# Substitutions in a minibinder against a Lapillicoccus polyketide cyclase/dehydrase/lipid transport protein

The target was a polyketide cyclase/dehydrase/lipid transport protein from Lapillicoccus.

Target sequence: MRRTIEVAGPAPVGEVWERYAVVSAWRTWSPPIRHVDATAPRIAPGVTGLVRGPAGVLVTFRVDEVDEERRTWAWEVRSGPVAARLEHGVRVAEGDAGSVTTLTVDGPAAVALVYPEVARIALHRLVAA

Starting binder: EEEEEEEEEEELIERIARRLYDLFERVARLTKDDPALGGVFRFIRAWMSSWYEDLLLRRRRRR

Predicted complex (target, then binder):
Amino acid sequence: MRRTIEVAGPAPVGEVWERYAVVSAWRTWSPPIRHVDATAPRIAPGVTGLVRGPAGVLVTFRVDEVDEERRTWAWEVRSGPVAARLEHGVRVAEGDAGSVTTLTVDGPAAVALVYPEVARIALHRLVAA
Amino acid sequence: EEEEEEEEEEELIERIARRLYDLFERVARLTKDDPALGGVFRFIRAWMSSWYEDLLLRRRRRR
Repeated sequence: MRRTIEVAGPAPVGEVWERYAVVSAWRTWSPPIRHVDATAPRIAPGVTGLVRGPAGVLVTFRVDEVDEERRTWAWEVRSGPVAARLEHGVRVAEGDAGSVTTLTVDGPAAVALVYPEVARIALHRLVAA
Repeated sequence: EEEEEEEEEEELIERIARRLYDLFERVARLTKDDPALGGVFRFIRAWMSSWYEDLLLRRRRRR
């Protein structure tokens, strides 16, 4: 199942992109992320790593695609029996009033139906001033 | 203005939690034999509990 959501906010696209691209910045807009170990400090094709969340949750990941000019990226994530492909982007909001970020979830129906709703919280903070 | 933004985020978190509660019940009924569902439950519970902890800490700091 494939689902896409969008969240708008006042932050400029360049700032939002850096919050996506710099791995150590992920926990600043997604506090449930406790720690991230990655093979590089910035996302790039082939980067892999491990996200440590609350309650012993572990998420492994592999970055598939990064387009710095279009401000899009895609990665595959896994936690136990659950796996999904996530696609992200950010663009200038109409009227130059900040940015709109997108998330597409491609995976099992339970993931694609539920995870986007949880993600709205983090995405709201991601595009915040 | 900072207080207004924090209140909007708190309302967002609470609204999403209620939506997940309702959505989760429906998804569990439709996919209860799916082996991925148990993993989704564990992930969502852990993640939302952490967001609620953050919310409670912010409320205490504003006293």

All structures here were computed, and every effect on binding is a prediction drawn from them, not a measurement.

1. The binder was first modified by G39Y, and its predicted affinity rose. Gly39, on the binder's second helix, had only grazed target Val82. Tyrosine lay against target Ser79, Gly80 and Pro81 and hydrogen-bonded to Ser79, probably helping by covering surface that glycine could not reach. This mutant became the parent sequence.

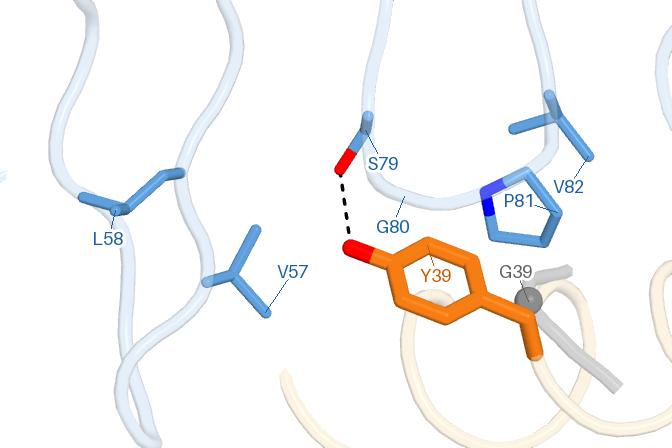
G39Y near target Ser79, Gly80 and Pro81, with the old side chain gray, the new one orange and target residues blue. Dashes in these pictures mark polar contacts in a single prediction; the description keeps to bonds found in a majority of the models.

2. The Y39R variant lost predicted affinity. Arginine reached target Pro81 and Val82 but gave up Gly80 and the hydrogen bond to Ser79. A flexible, charged chain seemed a poor replacement for a flat ring on this uncharged patch, and Tyr39 stayed.

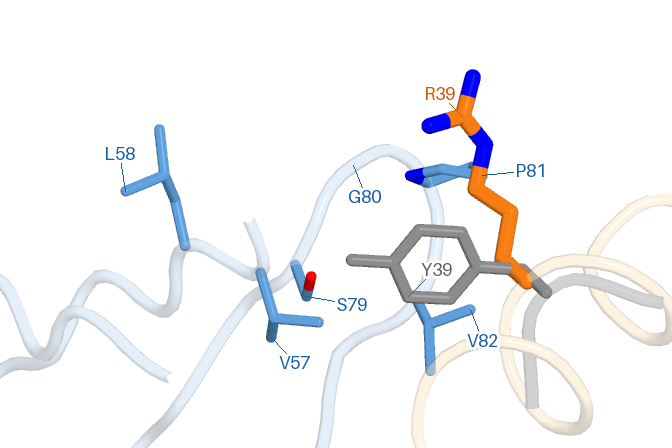
Y39R beside target Ser79, Gly80, Pro81 and Val82.

3. After Y39F/V40I/R58H, the modeled affinity was lower. Phe39 kept the ring contacts but had no hydroxyl for target Ser79. Binder Ile40 traded target Ala110 for Val82 and Val111, while His58 removed a like charge near target Arg125. The missing hydrogen bond was a plausible cause, though it was not isolated. None of the three was kept.

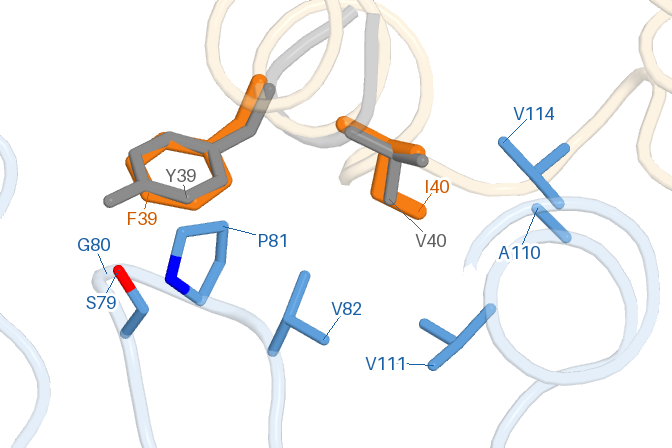
Y39F and V40I with target Ser79, Val82, Ala110 and Val111.

4. With W47M, the computed affinity held steady. On the second helix, Trp47 had touched target Pro32, Gly53, Pro54 and Val118; methionine kept Val118 and added Tyr115. One set of largely nonpolar contacts apparently made up for the other. The parent sequence retained tryptophan.

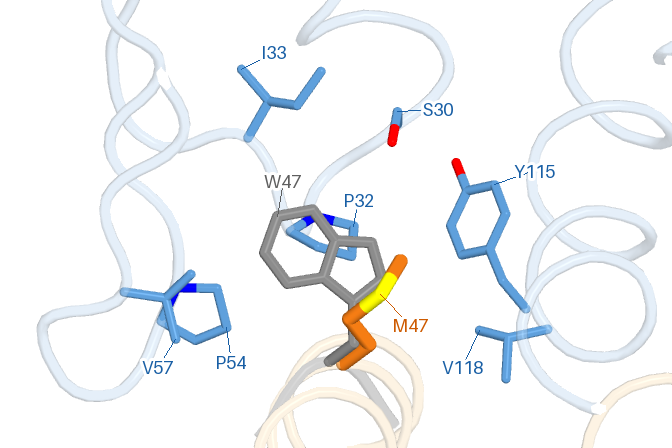
W47M among target Pro32, Pro54, Tyr115 and Val118.

5. The W51H mutant gained predicted affinity. The smaller ring, also on the second helix, stayed against target Pro32, Ile121 and Ala122 but left Ser30, Pro31 and Arg125, and binder Glu9 lost its salt bridge to that arginine. Binder Leu20 and Phe43 gained target Val114 and Tyr115, respectively, so less bulk may have let the helices settle differently. His51 was carried forward.

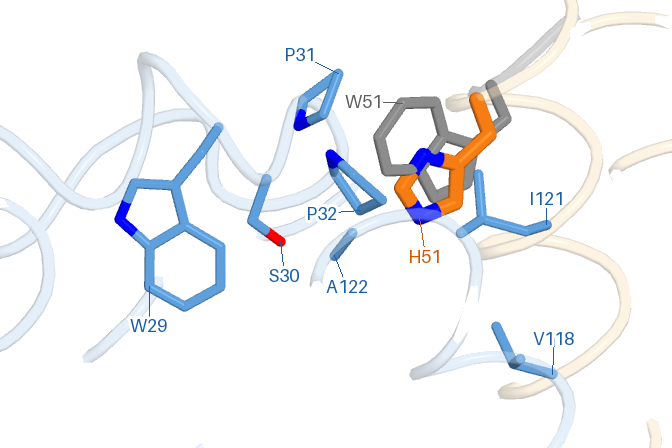
W51H near target Pro31, Pro32, Ile121 and Ala122.

6. After V27L, the expected affinity was about the same. On the first helix, leucine kept target Ala110 but lost Leu113, and a few contacts shifted elsewhere. The position seemed to accept either aliphatic side chain, and the parent sequence stood.

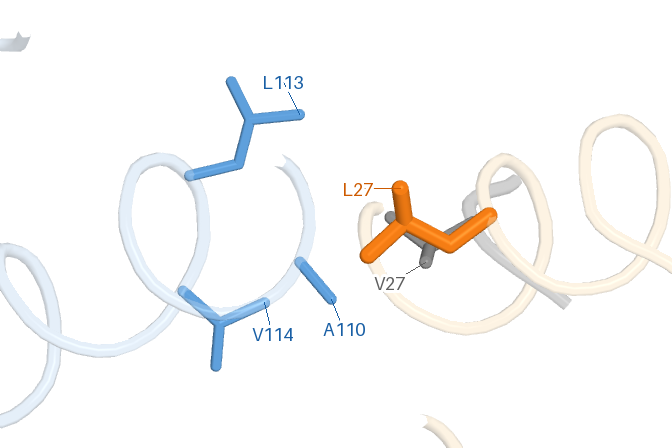
V27L facing target Ala110, Leu113 and Val114.

7. The binder was modified through I13F/L20Y/V27I/R58N, and its predicted affinity fell sharply. Binder Phe13 and Ile27 kept their predecessors' contacts, and Asn58 removed a positive charge near target Arg125. Binder Leu20 had nestled against target Val114, Glu117 and Val118, whereas tyrosine only brushed Val114. A ring fitting poorly against this target helix was the likeliest, though unproven, cause. The mutant was dropped.

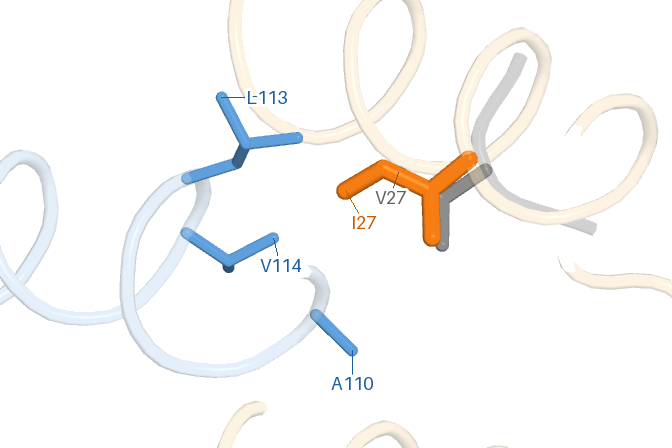
V27I beside target Ala110, Leu113 and Val114.

8. The L37V/Y39L/W47I variant roughly kept its modeled affinity. Binder Leu39 held only target Pro81, losing the Ser79 hydrogen bond, and Ile47 exchanged target Gly53, Pro54 and Val57 for Tyr115. Binder Val37 settled against target Ala110, and binder Leu12 and Val40 gained nonpolar contacts, which may have offset the loss of tyrosine. Nothing was carried forward.

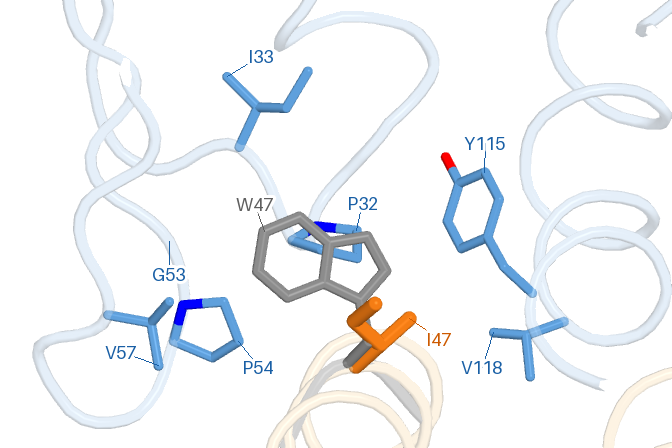
W47I among target Pro32, Val57, Tyr115 and Val118.

9. After I16T/L20E/S50I/D54P, the predicted affinity was far lower. The binder could not be placed reliably, so no new contacts could be read. Glu20 put a negative charge where leucine had met target Val114, Glu117 and Val118. Pro54 replaced a salt-bridge partner of target Arg125 with a residue that disrupts helices. Either could have contributed, and the set was discarded.

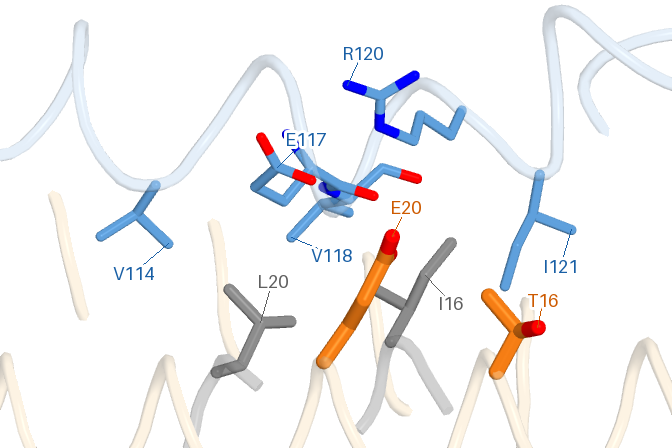
L20E and I16T with target Val114, Glu117, Val118 and Ile121.

10. S50Q left the computed affinity about level. Like serine, glutamine on the second helix hydrogen-bonded to target Arg34 and touched Pro32 and Pro54. Its extra reach along target Pro31 and Arg34 brought no evident benefit, and Ser50 remained.

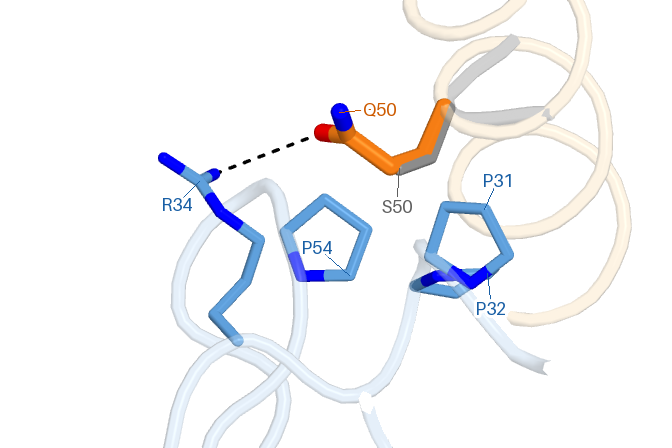
S50Q near target Pro31, Pro32, Arg34 and Pro54.

11. The I16N/L20I/Y39H mutant lost a great deal of predicted affinity. Binder Ile20 kept leucine's partners, and His39 hydrogen-bonded to both the side chain and backbone of target Ser79. Binder Asn16 bonded to the backbone of target Glu117 but left Ile121. The new polar bonds may not have repaid the lost nonpolar contact, although no substitution was isolated. The parent sequence was unchanged.

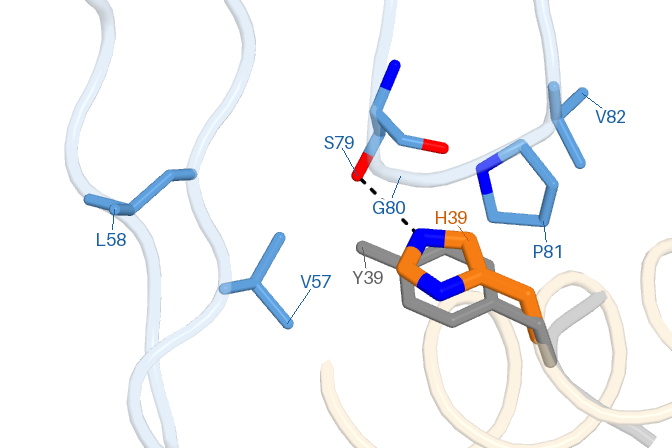
Y39H beside target Ser79, Pro81 and Val82.

12. After V40F/I44E/H51Y, the modeled affinity was much lower. Binder Phe40 and Tyr51 both widened their contacts. Glu44, however, put a carboxylate against target Val114 and Val118 and lost isoleucine's contact with Tyr115. Burying a charge on nonpolar surface is costly and probably mattered, though crowding by the larger rings could not be excluded. None was adopted.

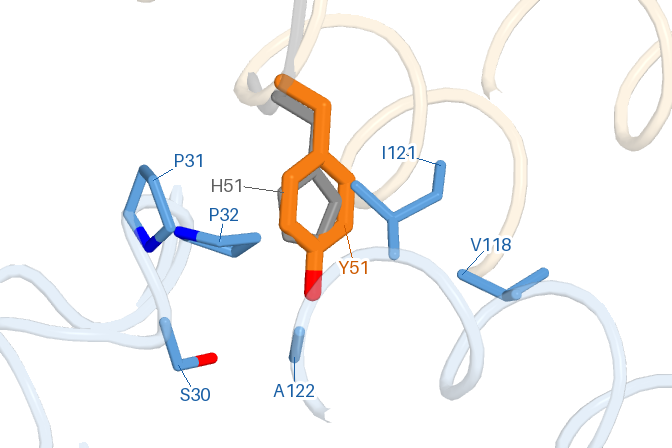
H51Y among target Pro31, Pro32, Ile121 and Ala122.

13. Y39R was introduced again, now alongside His51, and the expected affinity fell steeply. Arginine retained only target Pro81, losing Gly80, Val82 and the Ser79 hydrogen bond. Tyrosine was thus preferred to arginine in both backgrounds, and it stayed.

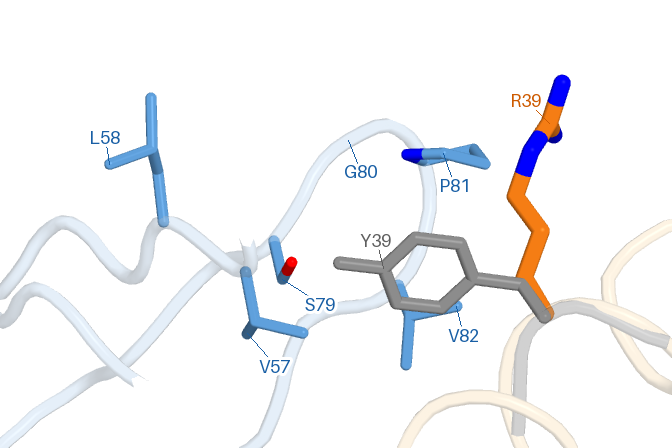
Y39R with target Ser79, Gly80, Pro81 and Val82.

14. The V27L/L30E/W47M variant gained predicted affinity. Binder Leu27 again kept only target Ala110, while Met47 kept target Pro32 and Val118 and exchanged Gly53, Pro54 and Val57 for Tyr115. Binder position 30 had no stable target contact before or after. V27L and W47M had each been neutral alone, the latter in an earlier background, so Glu30 or the combination may have been responsible; the contacts did not explain the gain. All three entered the parent sequence.

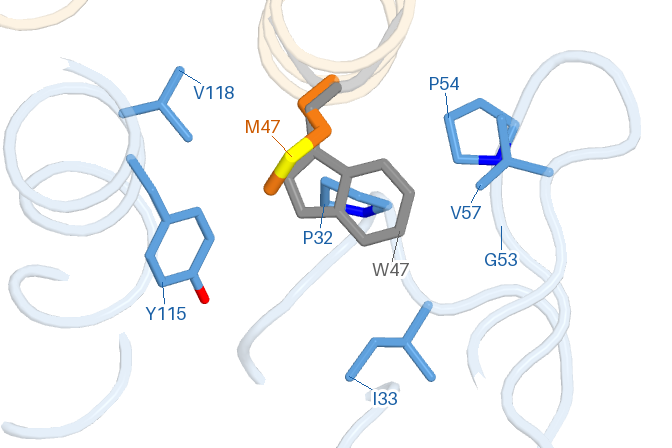
W47M near target Pro32, Pro54, Tyr115 and Val118.

15. After I16V/F41A/I44A/S50A, the computed affinity was higher. Binder Val16 kept target Glu117 and Ile121 but left Arg120, and Ala44 only skimmed target Val114 and Val118. Binder Ala50 gave up the hydrogen bond to target Arg34 and gained Pro54, while position 41 stayed out of contact. Binder Val40 now reached target Val114. Smaller side chains and alanine's preference for helices may have improved the fit or fold, but contacts alone did not account for the result. All four were kept.

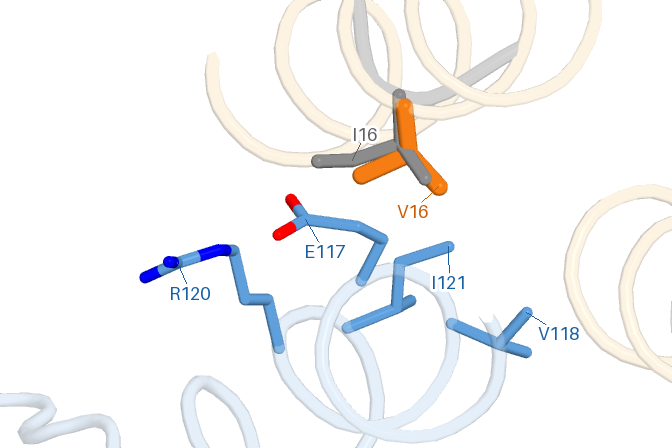
I16V facing target Glu117, Arg120 and Ile121.

16. The binder was altered by F24L, and its predicted affinity held steady. From the first helix, leucine met target Val114 as phenylalanine had, suggesting that this contact did not need a ring. The parent sequence kept Phe24.

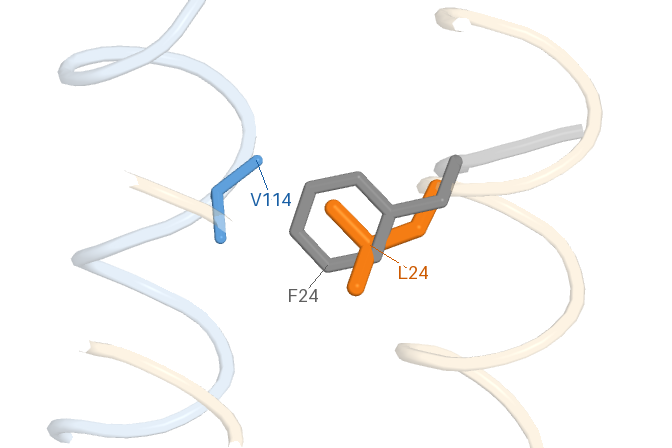
F24L beside target Val114.

17. The L12Y/L20V/L23F/F43A mutant showed a large loss of modeled affinity. Binder Tyr12 and Phe23 added target Arg120 and Glu117, respectively, and Val20 shifted from target Val118 to Val114. Binder Phe43 had covered target Val57, Val59 and Tyr115, whereas alanine scarcely reached Val57. Uncovering that hydrophobic patch was a likely cause, though not separable from the other changes. The mutant was set aside.

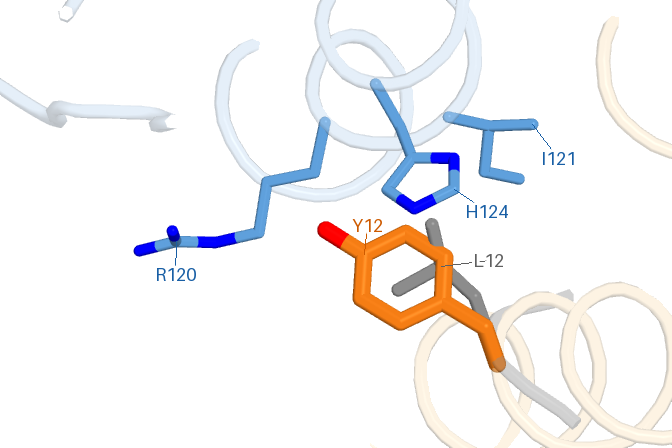
L12Y near target Arg120, Ile121 and His124.

18. After L23K/L27P/V40I, the predicted affinity was far lower. Binder Lys23 lost target Leu113, and Pro27 lost leucine's light touch on target Leu113 and Val114, although binder Ile40 added target Val111. Proline may have distorted the first helix, compounding the loss of a nonpolar contact. These substitutions were not kept.

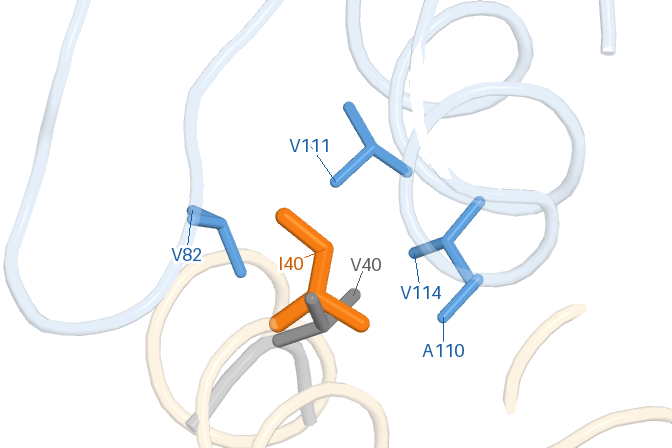
V40I among target Val82, Ala110, Val111 and Val114.

The best design was mutant 15, carrying I16V/V27L/L30E/G39Y/F41A/I44A/W47M/S50A/W51H. It was predicted to bind far better than the starting binder, with a confidently modeled interface.

Final binder: EEEEEEEEEEELIERVARRLYDLFERLARETKDDPALGYVARFARAMMSAHYEDLLLRRRRRR

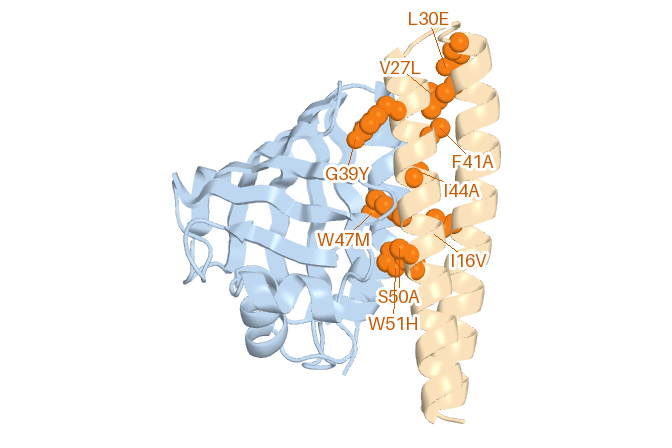
The final complex, with the target pale blue, the binder pale orange and side chains that differ from the start as orange spheres.

The predictions favored a mostly nonpolar binder face with a few polar contacts. On the second helix, they favored tyrosine at 39, covering target Ser79 to Val82 and hydrogen-bonding to the serine, and phenylalanine at 43 over target Val57, Val59 and Tyr115. Binder position 47 accepted several hydrophobic side chains, 51 did better with histidine than tryptophan, and 44 and 50 could be as small as alanine. On the first helix, the best design placed aliphatic residues at 12, 13, 16, 20 and 23, and phenylalanine at 24, along the target helix from Leu113 to His124. Binder Arg19, Glu53 and Asp54 formed salt bridges with target Glu117, Arg34 and Arg125, respectively, though none was tested alone.

The predictions most clearly disfavored arginine at binder position 39. On the weaker evidence of combined substitutions, they also argued against polar residues at 16, charges at 20, 23 or 44, tyrosine at 20, alanine at 43 and proline within either helix. Added bulk or extra contacts did not reliably improve predicted binding.